Substitutions in an antibody Fv against a Lentzea anti-sigma factor antagonist

The target is the anti-sigma factor antagonist from Lentzea albidocapillata.

Target sequence: MTSNPLFVVDREAVDGNLILRAAGEIDGDTVRLLDDAAAKAIESASALVVVDLTDVTFIGSTGLNELLAVTEDCRARDLTLVIAAPPGTVARRIVEISGLWDHLAVADSVSEAVSRRREHRP

Starting Fv, with heavy chain (HC) and light chain (LC) each numbered sequentially: VH: QVQLQESGPGLVKPSETLSVTCTVSGGSSSNSILYQGWIRQPPGKGLEWIGSILNRGTTIYNPSLKSRVTISVDTSKNQFSLKLSSVTAADTAVYYCARPEFRVYYSDGEYHLKYKDHWGQGTLVTVSS VL: DIQMTQSPSTLSASVGDSVTITCRASQSISSYLAWYQQKPGKAPKLLIYKASTLQSGVPSRFSGSGSGTEFTLTISSLQPDDFATYYCQQFYSSPWTFGQGTKLEIK

Predicted structure:
Amino acid sequence: MTSNPLFVVDREAVDGNLILRAAGEIDGDTVRLLDDAAAKAIESASALVVVDLTDVTFIGSTGLNELLAVTEDCRARDLTLVIAAPPGTVARRIVEISGLWDHLAVADSVSEAVSRRREHRP
Amino acid sequence: QVQLQESGPGLVKPSETLSVTCTVSGGSSSNSILYQGWIRQPPGKGLEWIGSILNRGTTIYNPSLKSRVTISVDTSKNQFSLKLSSVTAADTAVYYCARPEFRVYYSDGEYHLKYKDHWGQGTLVTVSS
Amino acid sequence: DIQMTQSPSTLSASVGDSVTITCRASQSISSYLAWYQQKPGKAPKLLIYKASTLQSGVPSRFSGSGSGTEFTLTISSLQPDDFATYYCQQFYSSPWTFGQGTKLEIK
Repeated sequence: MTSNPLFVVDREAVDGNLILRAAGEIDGDTVRLLDDAAAKAIESASALVVVDLTDVTFIGSTGLNELLAVTEDCRARDLTLVIAAPPGTVARRIVEISGLWDHLAVADSVSEAVSRRREHRP
Repeated sequence: QVQLQESGPGLVKPSETLSVTCTVSGGSSSNSILYQGWIRQPPGKGLEWIGSILNRGTTIYNPSLKSRVTISVDTSKNQFSLKLSSVTAADTAVYYCARPEFRVYYSDGEYHLKYKDHWGQGTLVTVSS
Repeated sequence: DIQMTQSPSTLSASVGDSVTITCRASQSISSYLAWYQQKPGKAPKLLIYKASTLQSGVPSRFSGSGSGTEFTLTISSLQPDDFATYYCQQFYSSPWTFGQGTKLEIK
């Protein structure tokens, strides 16, 4: 990653679930990196995409708007998006203050997010 | 400095469509708009949230109004609009536009929240024969 | 829908008094409640959000407390500028509903 050293997104598979681990600052300059990573994840995921925001240190309205857009994109593909945002993190706080809790699926951890996959589906 | 200004017809006949536009100025060069929305207040009564629209066009409407309401954005004019169809006298109100701005960051061992609440002055729309 | 009920509907007080306005939610809204001040002919002005966080530029004589279903706005040492109508609003779950308002009048 050479476009912004203050923000990275790593992809990994955990028990067949696709995890996007974001760290650093989500703003108008970096949000497309998250958007690009999410688009690729959606193309390869089978049921669940987790966006892990535990290590995000800055997020504003633009970042939250992107999370809503990815959630809708997942729903259109019959995929579930879960955002891992532990209590007290900046990502958790912006979801709470925005009033958009009902429009996002938020988990306390990646482990909890993964536990939400549909168990009875192939 | 961000400023919001509502404009609309003032008077609308029953069964017609109410239309109000919010023009945003002073902040059109600022890069972050999460959502913009409409709140109304009938004369002498309380406030009711109507709905909001995100920059990418996703809308969230009050279920009580969802069948009659449309919110849209014209980014080339820095405007967003409310349309409410099939109006009755009960839709007479002051219509406010609002655009909250917020961000959260962690710095120096502490969490920081910045929140700005921007409202227009409101415009009265009367539904009358 | 979450109903927000304010009490009292009207409150009379004198400059220098301390007053408390209560807002009750029909179900738990955690701490996702805001308080607004509105003067005649003006848009509402945000005073407090997330139950207790004072908005920048709001005098410290305003304070908020509560969580769950019971919330209070306290104004200590009332000033002439404080006589207005006050609204609570929940932003826990859409639709983001307001209380019916409390009119604070000069005695």

All structures and outcomes here are computed predictions, untested by experiment.

The first design combines HC L54F and I60R, and it scores far below the start. HC Leu54 originally rests against target Asn65 and Leu68, and HC Ile60 against target His103. The variant has no reliable pose, so neither the added bulk nor the new charge can be singled out.

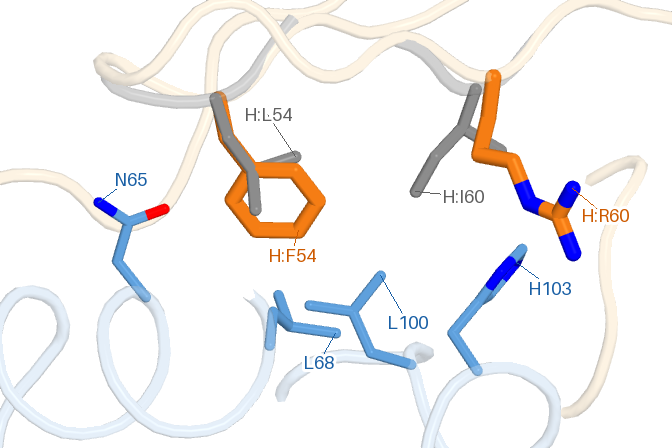
HC L54F and I60R are overlaid on the earlier pose, with old side chains gray, new ones orange, and target Asn65, Leu68, Leu100 and His103 blue. Each close-up shows one of several predicted models, with close polar atoms joined by dashes; the description keeps to bonds found in a majority of the models.

With HC L34I and Y106V, predicted affinity decreases sharply. In the starting Fv, HC Leu34 contacts target Ser61 and Leu64, while HC Tyr106 makes a backbone hydrogen bond with target Thr57. The new design cannot be placed with confidence, leaving the cause open.

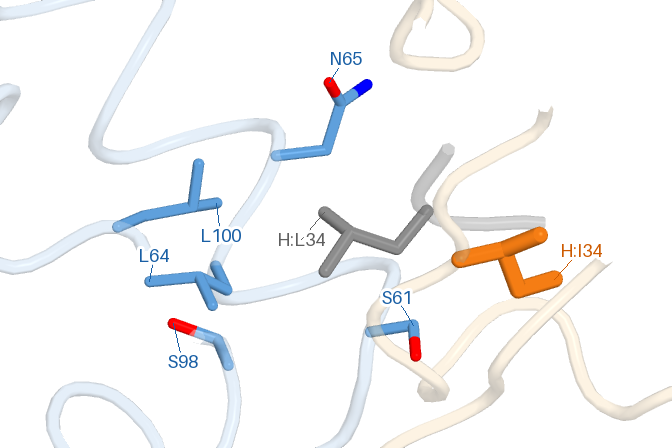
HC L34I is overlaid on the earlier pose near target Ser61, Leu64 and Asn65.

HC I60Y is computed to be strongly unfavorable. It replaces the compact isoleucine beside target His103 with a large aromatic ring. Crowding is plausible, but there is no dependable pose to confirm it.

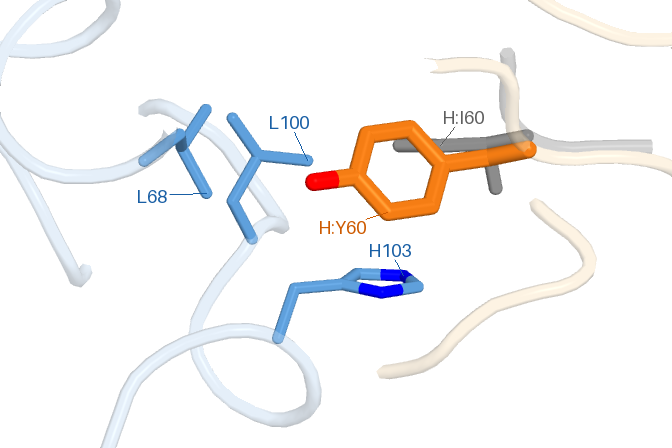
HC I60Y is shown with target Leu68, Leu100 and His103.

HC I60Q is expected to reduce affinity. The pose is again uncertain, though a flexible, polar glutamine may lie less well against target His103 than isoleucine does.

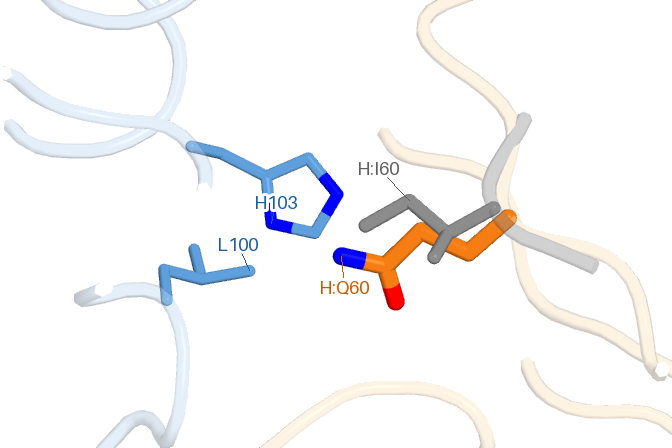
HC I60Q is shown with target Leu100 and His103.

HC Y106V scores above the start and is carried forward. This CDR-H3 position keeps its hydrogen bond to target Thr57, which uses only backbone atoms, and elsewhere HC Arg56 gains a salt bridge to target Asp73. Valine favors an extended backbone, which may suit pairing along the adjoining target strand. The result also suggests that HC L34I caused the earlier pair's loss, alone or in combination.

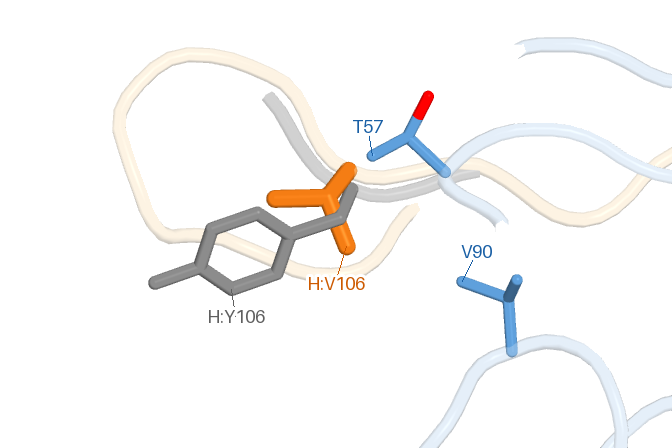
HC Y106V is shown with target Thr57 and Val90.

Adding HC N31R and Y105L is expected to reduce affinity greatly relative to the best design so far. HC Asn31 only grazes target Thr62, whereas HC Tyr105 lies against target Phe58. Losing that aromatic pairing could be costly, but the variant's pose is unreliable and the arginine could equally be responsible.

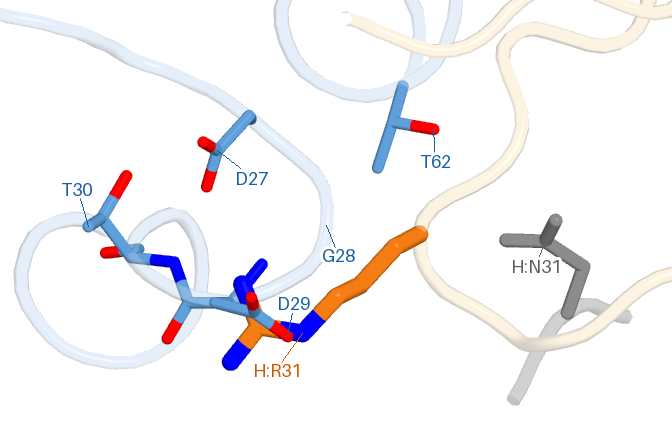
HC N31R is overlaid on the earlier pose near target Asp27, Asp29 and Thr62.

HC I60Y, now on the Val106 background, scores far below the best design so far. No trustworthy pose emerges, so what becomes of the contact with target His103 is unknown.

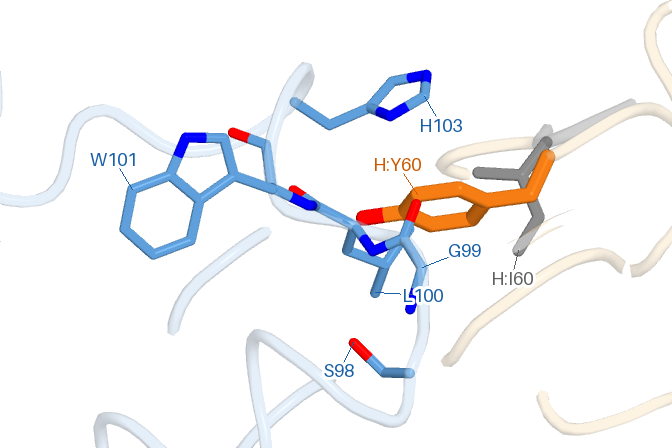
HC I60Y is overlaid on the earlier pose near target Leu100, Trp101 and His103.

With HC P100N, predicted affinity decreases steeply. HC Pro100 has only marginal contact with target Ser61, and the variant's placement is uncertain, so contacts do not explain the loss. Proline restricts the backbone and may help hold CDR-H3 in shape.

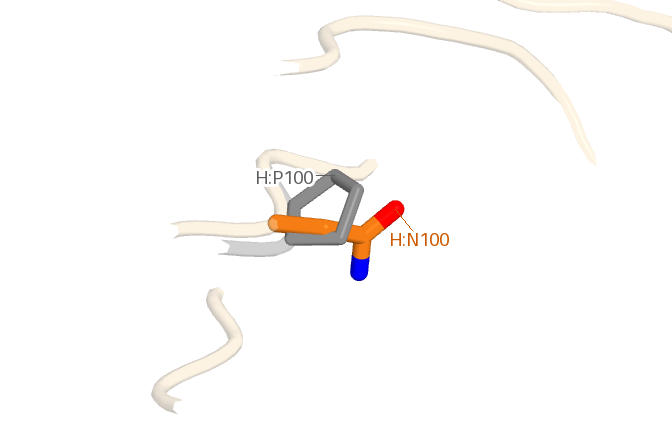
HC P100N is overlaid on the earlier pose, with no target residue close enough to draw.

HC N55L and L113E together are expected to enhance affinity greatly, and both are kept. HC Leu55 contacts target Asn65, as the asparagine did. HC Glu113 retains the leucine's contact with target Ile97 and adds packing and a salt bridge with target Arg93. Nearby, HC Val106 settles against target Thr57 and Val90, while HC Arg103 loses contact with target Gly60 and HC Tyr111 loses its hydrogen bond to target Gly88. The charge pair is an attractive explanation, but neither substitution is tested alone.

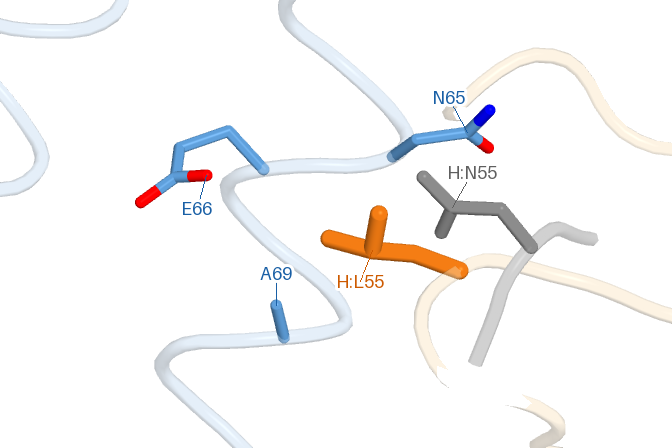
HC N55L is shown with target Asn65, Glu66 and Ala69.

HC Y111N is computed to be highly unfavorable. The tyrosine covers target Thr89, Val90 and Arg93, and asparagine trades that packing for a hydrogen bond to the backbone of target Gly88. Among other changes, HC Val106 loses contact with target Val90. Broad coverage by a ring appears to be worth more here than the polar bond.

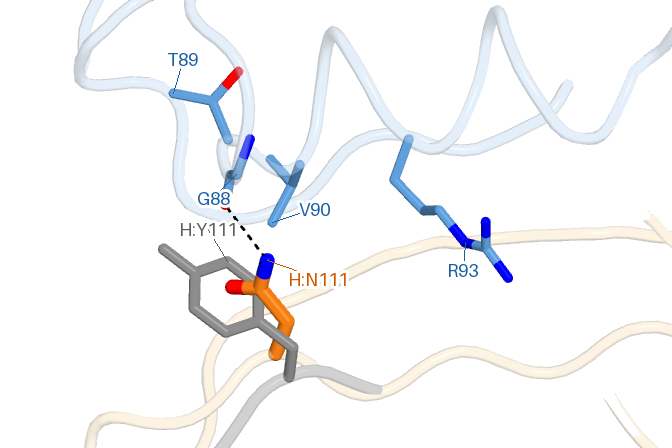
HC Y111N is shown with target Gly88, Thr89, Val90 and Arg93.

HC I60Y, this time alongside HC Leu55 and Glu113, scores below the best design so far. Tyrosine still touches target His103, but the hydrogen bond from LC Ser94 to that histidine disappears. The larger ring may disturb its neighbor's interaction.

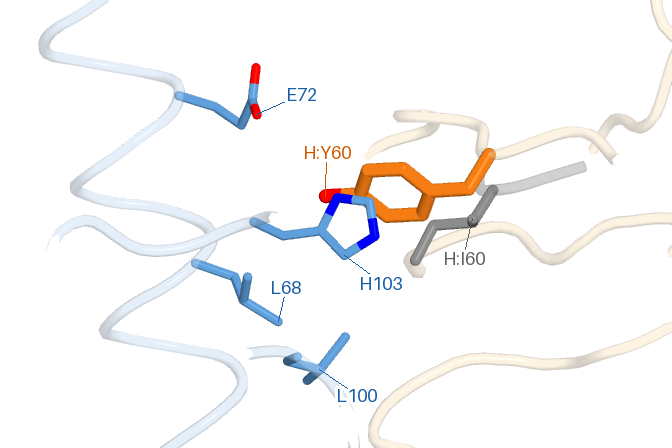
HC I60Y is shown with target Leu68, Glu72, Leu100 and His103.

With HC I60L and F102Y, predicted affinity decreases markedly. HC Leu60 keeps the contact with target His103 and also reaches target Leu100. HC Tyr102 stays against target Ile94 and Ile97, but loses the phenylalanine's contact with target Ser98 and its backbone hydrogen bonds to target Ser61. The added hydroxyl may fit this largely nonpolar site poorly and displace the backbone, although the paired design cannot establish that.

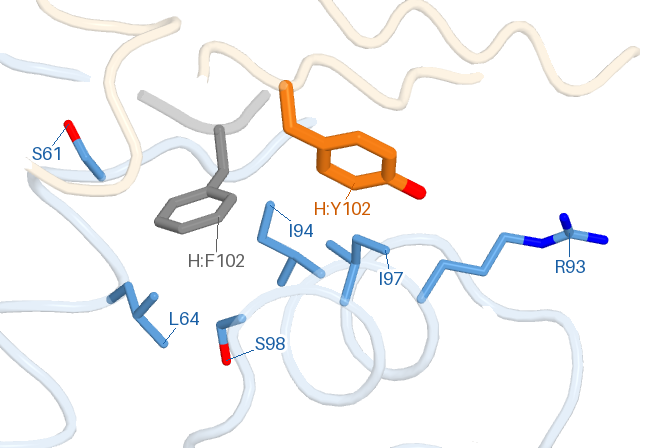
HC F102Y is shown with target Ser61, Ile94, Ile97 and Ser98.

HC R56G is computed to be unfavorable. Arginine forms salt bridges with target Asp35 and Asp73 and rests on target Ala69, whereas glycine merely brushes target Asn65. The pose shifts: CDR-H1 gains contacts, but HC Phe102 loses its hold on target Ser61 and Ile94. The arginine may therefore help orient the whole Fv.

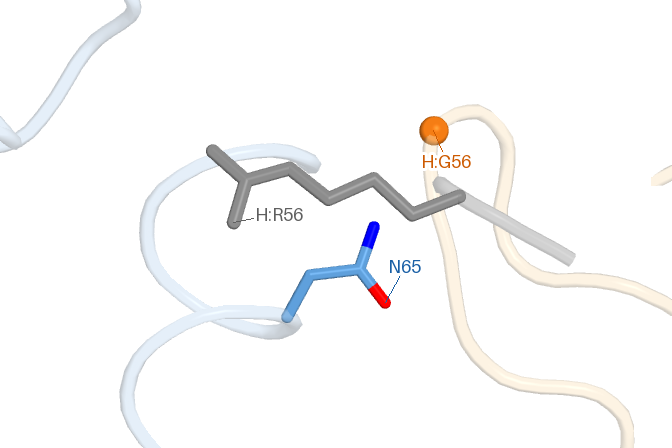
HC R56G is shown near target Asn65, with the earlier binder overlaid on the new pose.

The design with HC R56H and V106S scores below the best design so far. Histidine keeps the contact with target Ala69 and hydrogen bonds to target Asn65, but the salt bridges vanish. Serine preserves the backbone bond to target Thr57 while giving up packing against target Thr57 and Val90. Either loss could account for the result.

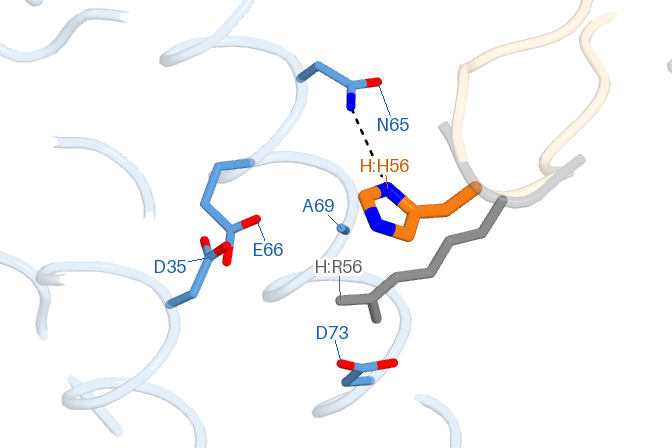
HC R56H is shown with target Asp35, Asn65, Glu66, Ala69 and Asp73.

HC Y35L is computed to be favorable and is carried forward. Both tyrosine and leucine make only glancing contact with target Asn65 and Leu100, so the contacts do not explain the gain.

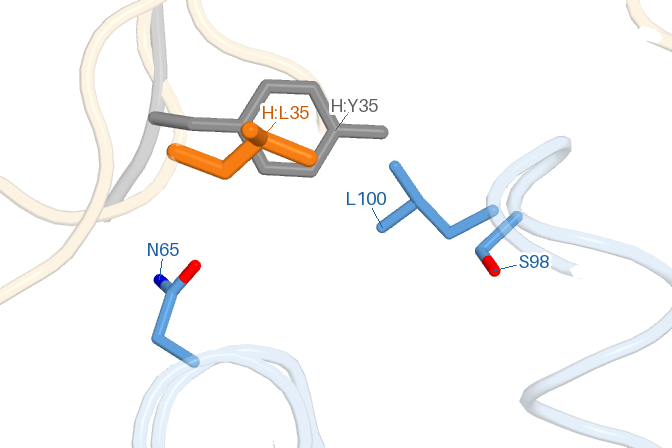
HC Y35L is shown with target Asn65, Ser98 and Leu100.

HC I60H is expected to reduce affinity. The new histidine keeps the contact with target His103 and adds a hydrogen bond to it, but LC Ser94 loses its own bond to that residue. Exchanging one partner for another apparently does not repay the loss of isoleucine.

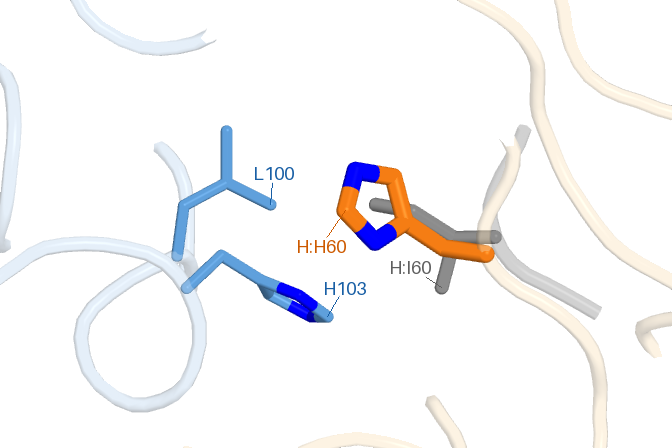
HC I60H is shown with target Leu100 and His103.

The best design overall carries HC Y35L, N55L, Y106V and L113E. It scores far above the start, and its interface is predicted with confidence.

Final sequence: VH: QVQLQESGPGLVKPSETLSVTCTVSGGSSSNSILLQGWIRQPPGKGLEWIGSILLRGTTIYNPSLKSRVTISVDTSKNQFSLKLSSVTAADTAVYYCARPEFRVYVSDGEYHEKYKDHWGQGTLVTVSS VL: DIQMTQSPSTLSASVGDSVTITCRASQSISSYLAWYQQKPGKAPKLLIYKASTLQSGVPSRFSGSGSGTEFTLTISSLQPDDFATYYCQQFYSSPWTFGQGTKLEIK

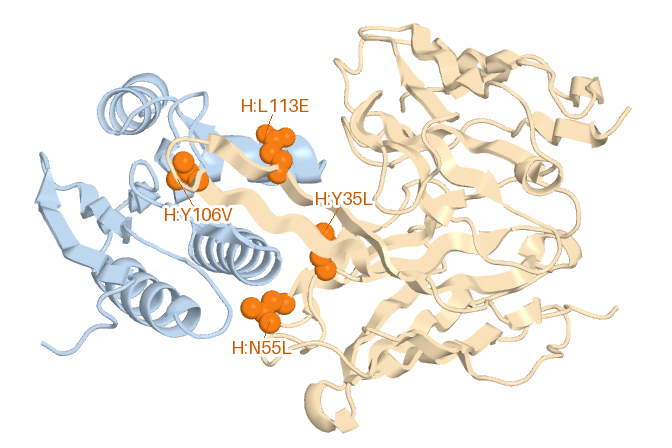
The final complex is shown with the target pale blue, the binder pale orange and the substituted side chains as orange spheres.

The predictions favor a binder whose CDR-H3 pairs backbone to backbone with target Thr57, Ile59 and Ser61, through HC Val106, Val104 and Phe102. Along that loop they prefer valine at HC 106, phenylalanine at HC 102 against target Ile94 and Ile97, and a broad ring at HC 111 over target Thr89, Val90 and Arg93. Glutamate at HC 113, facing target Arg93, is favored in combination with leucine at HC 55.

Outside that loop, they favor arginine at HC 56 toward target Asp35, Glu66 and Asp73, isoleucine at HC 60 beside target His103, and leucine at HC 35. LC Ser93, Ser94 and Trp96 supply modelled hydrogen bonds to target Asp102, His103 and Gly99, though no substitution tests them. The predictions disfavor aromatic or polar replacements at HC 60, removal of the charge at HC 56, and asparagine at HC 100 or 111. On the weaker evidence of paired substitutions, they also favor leaving HC Asn31, Leu34, Leu54, Phe102 and Tyr105 unchanged.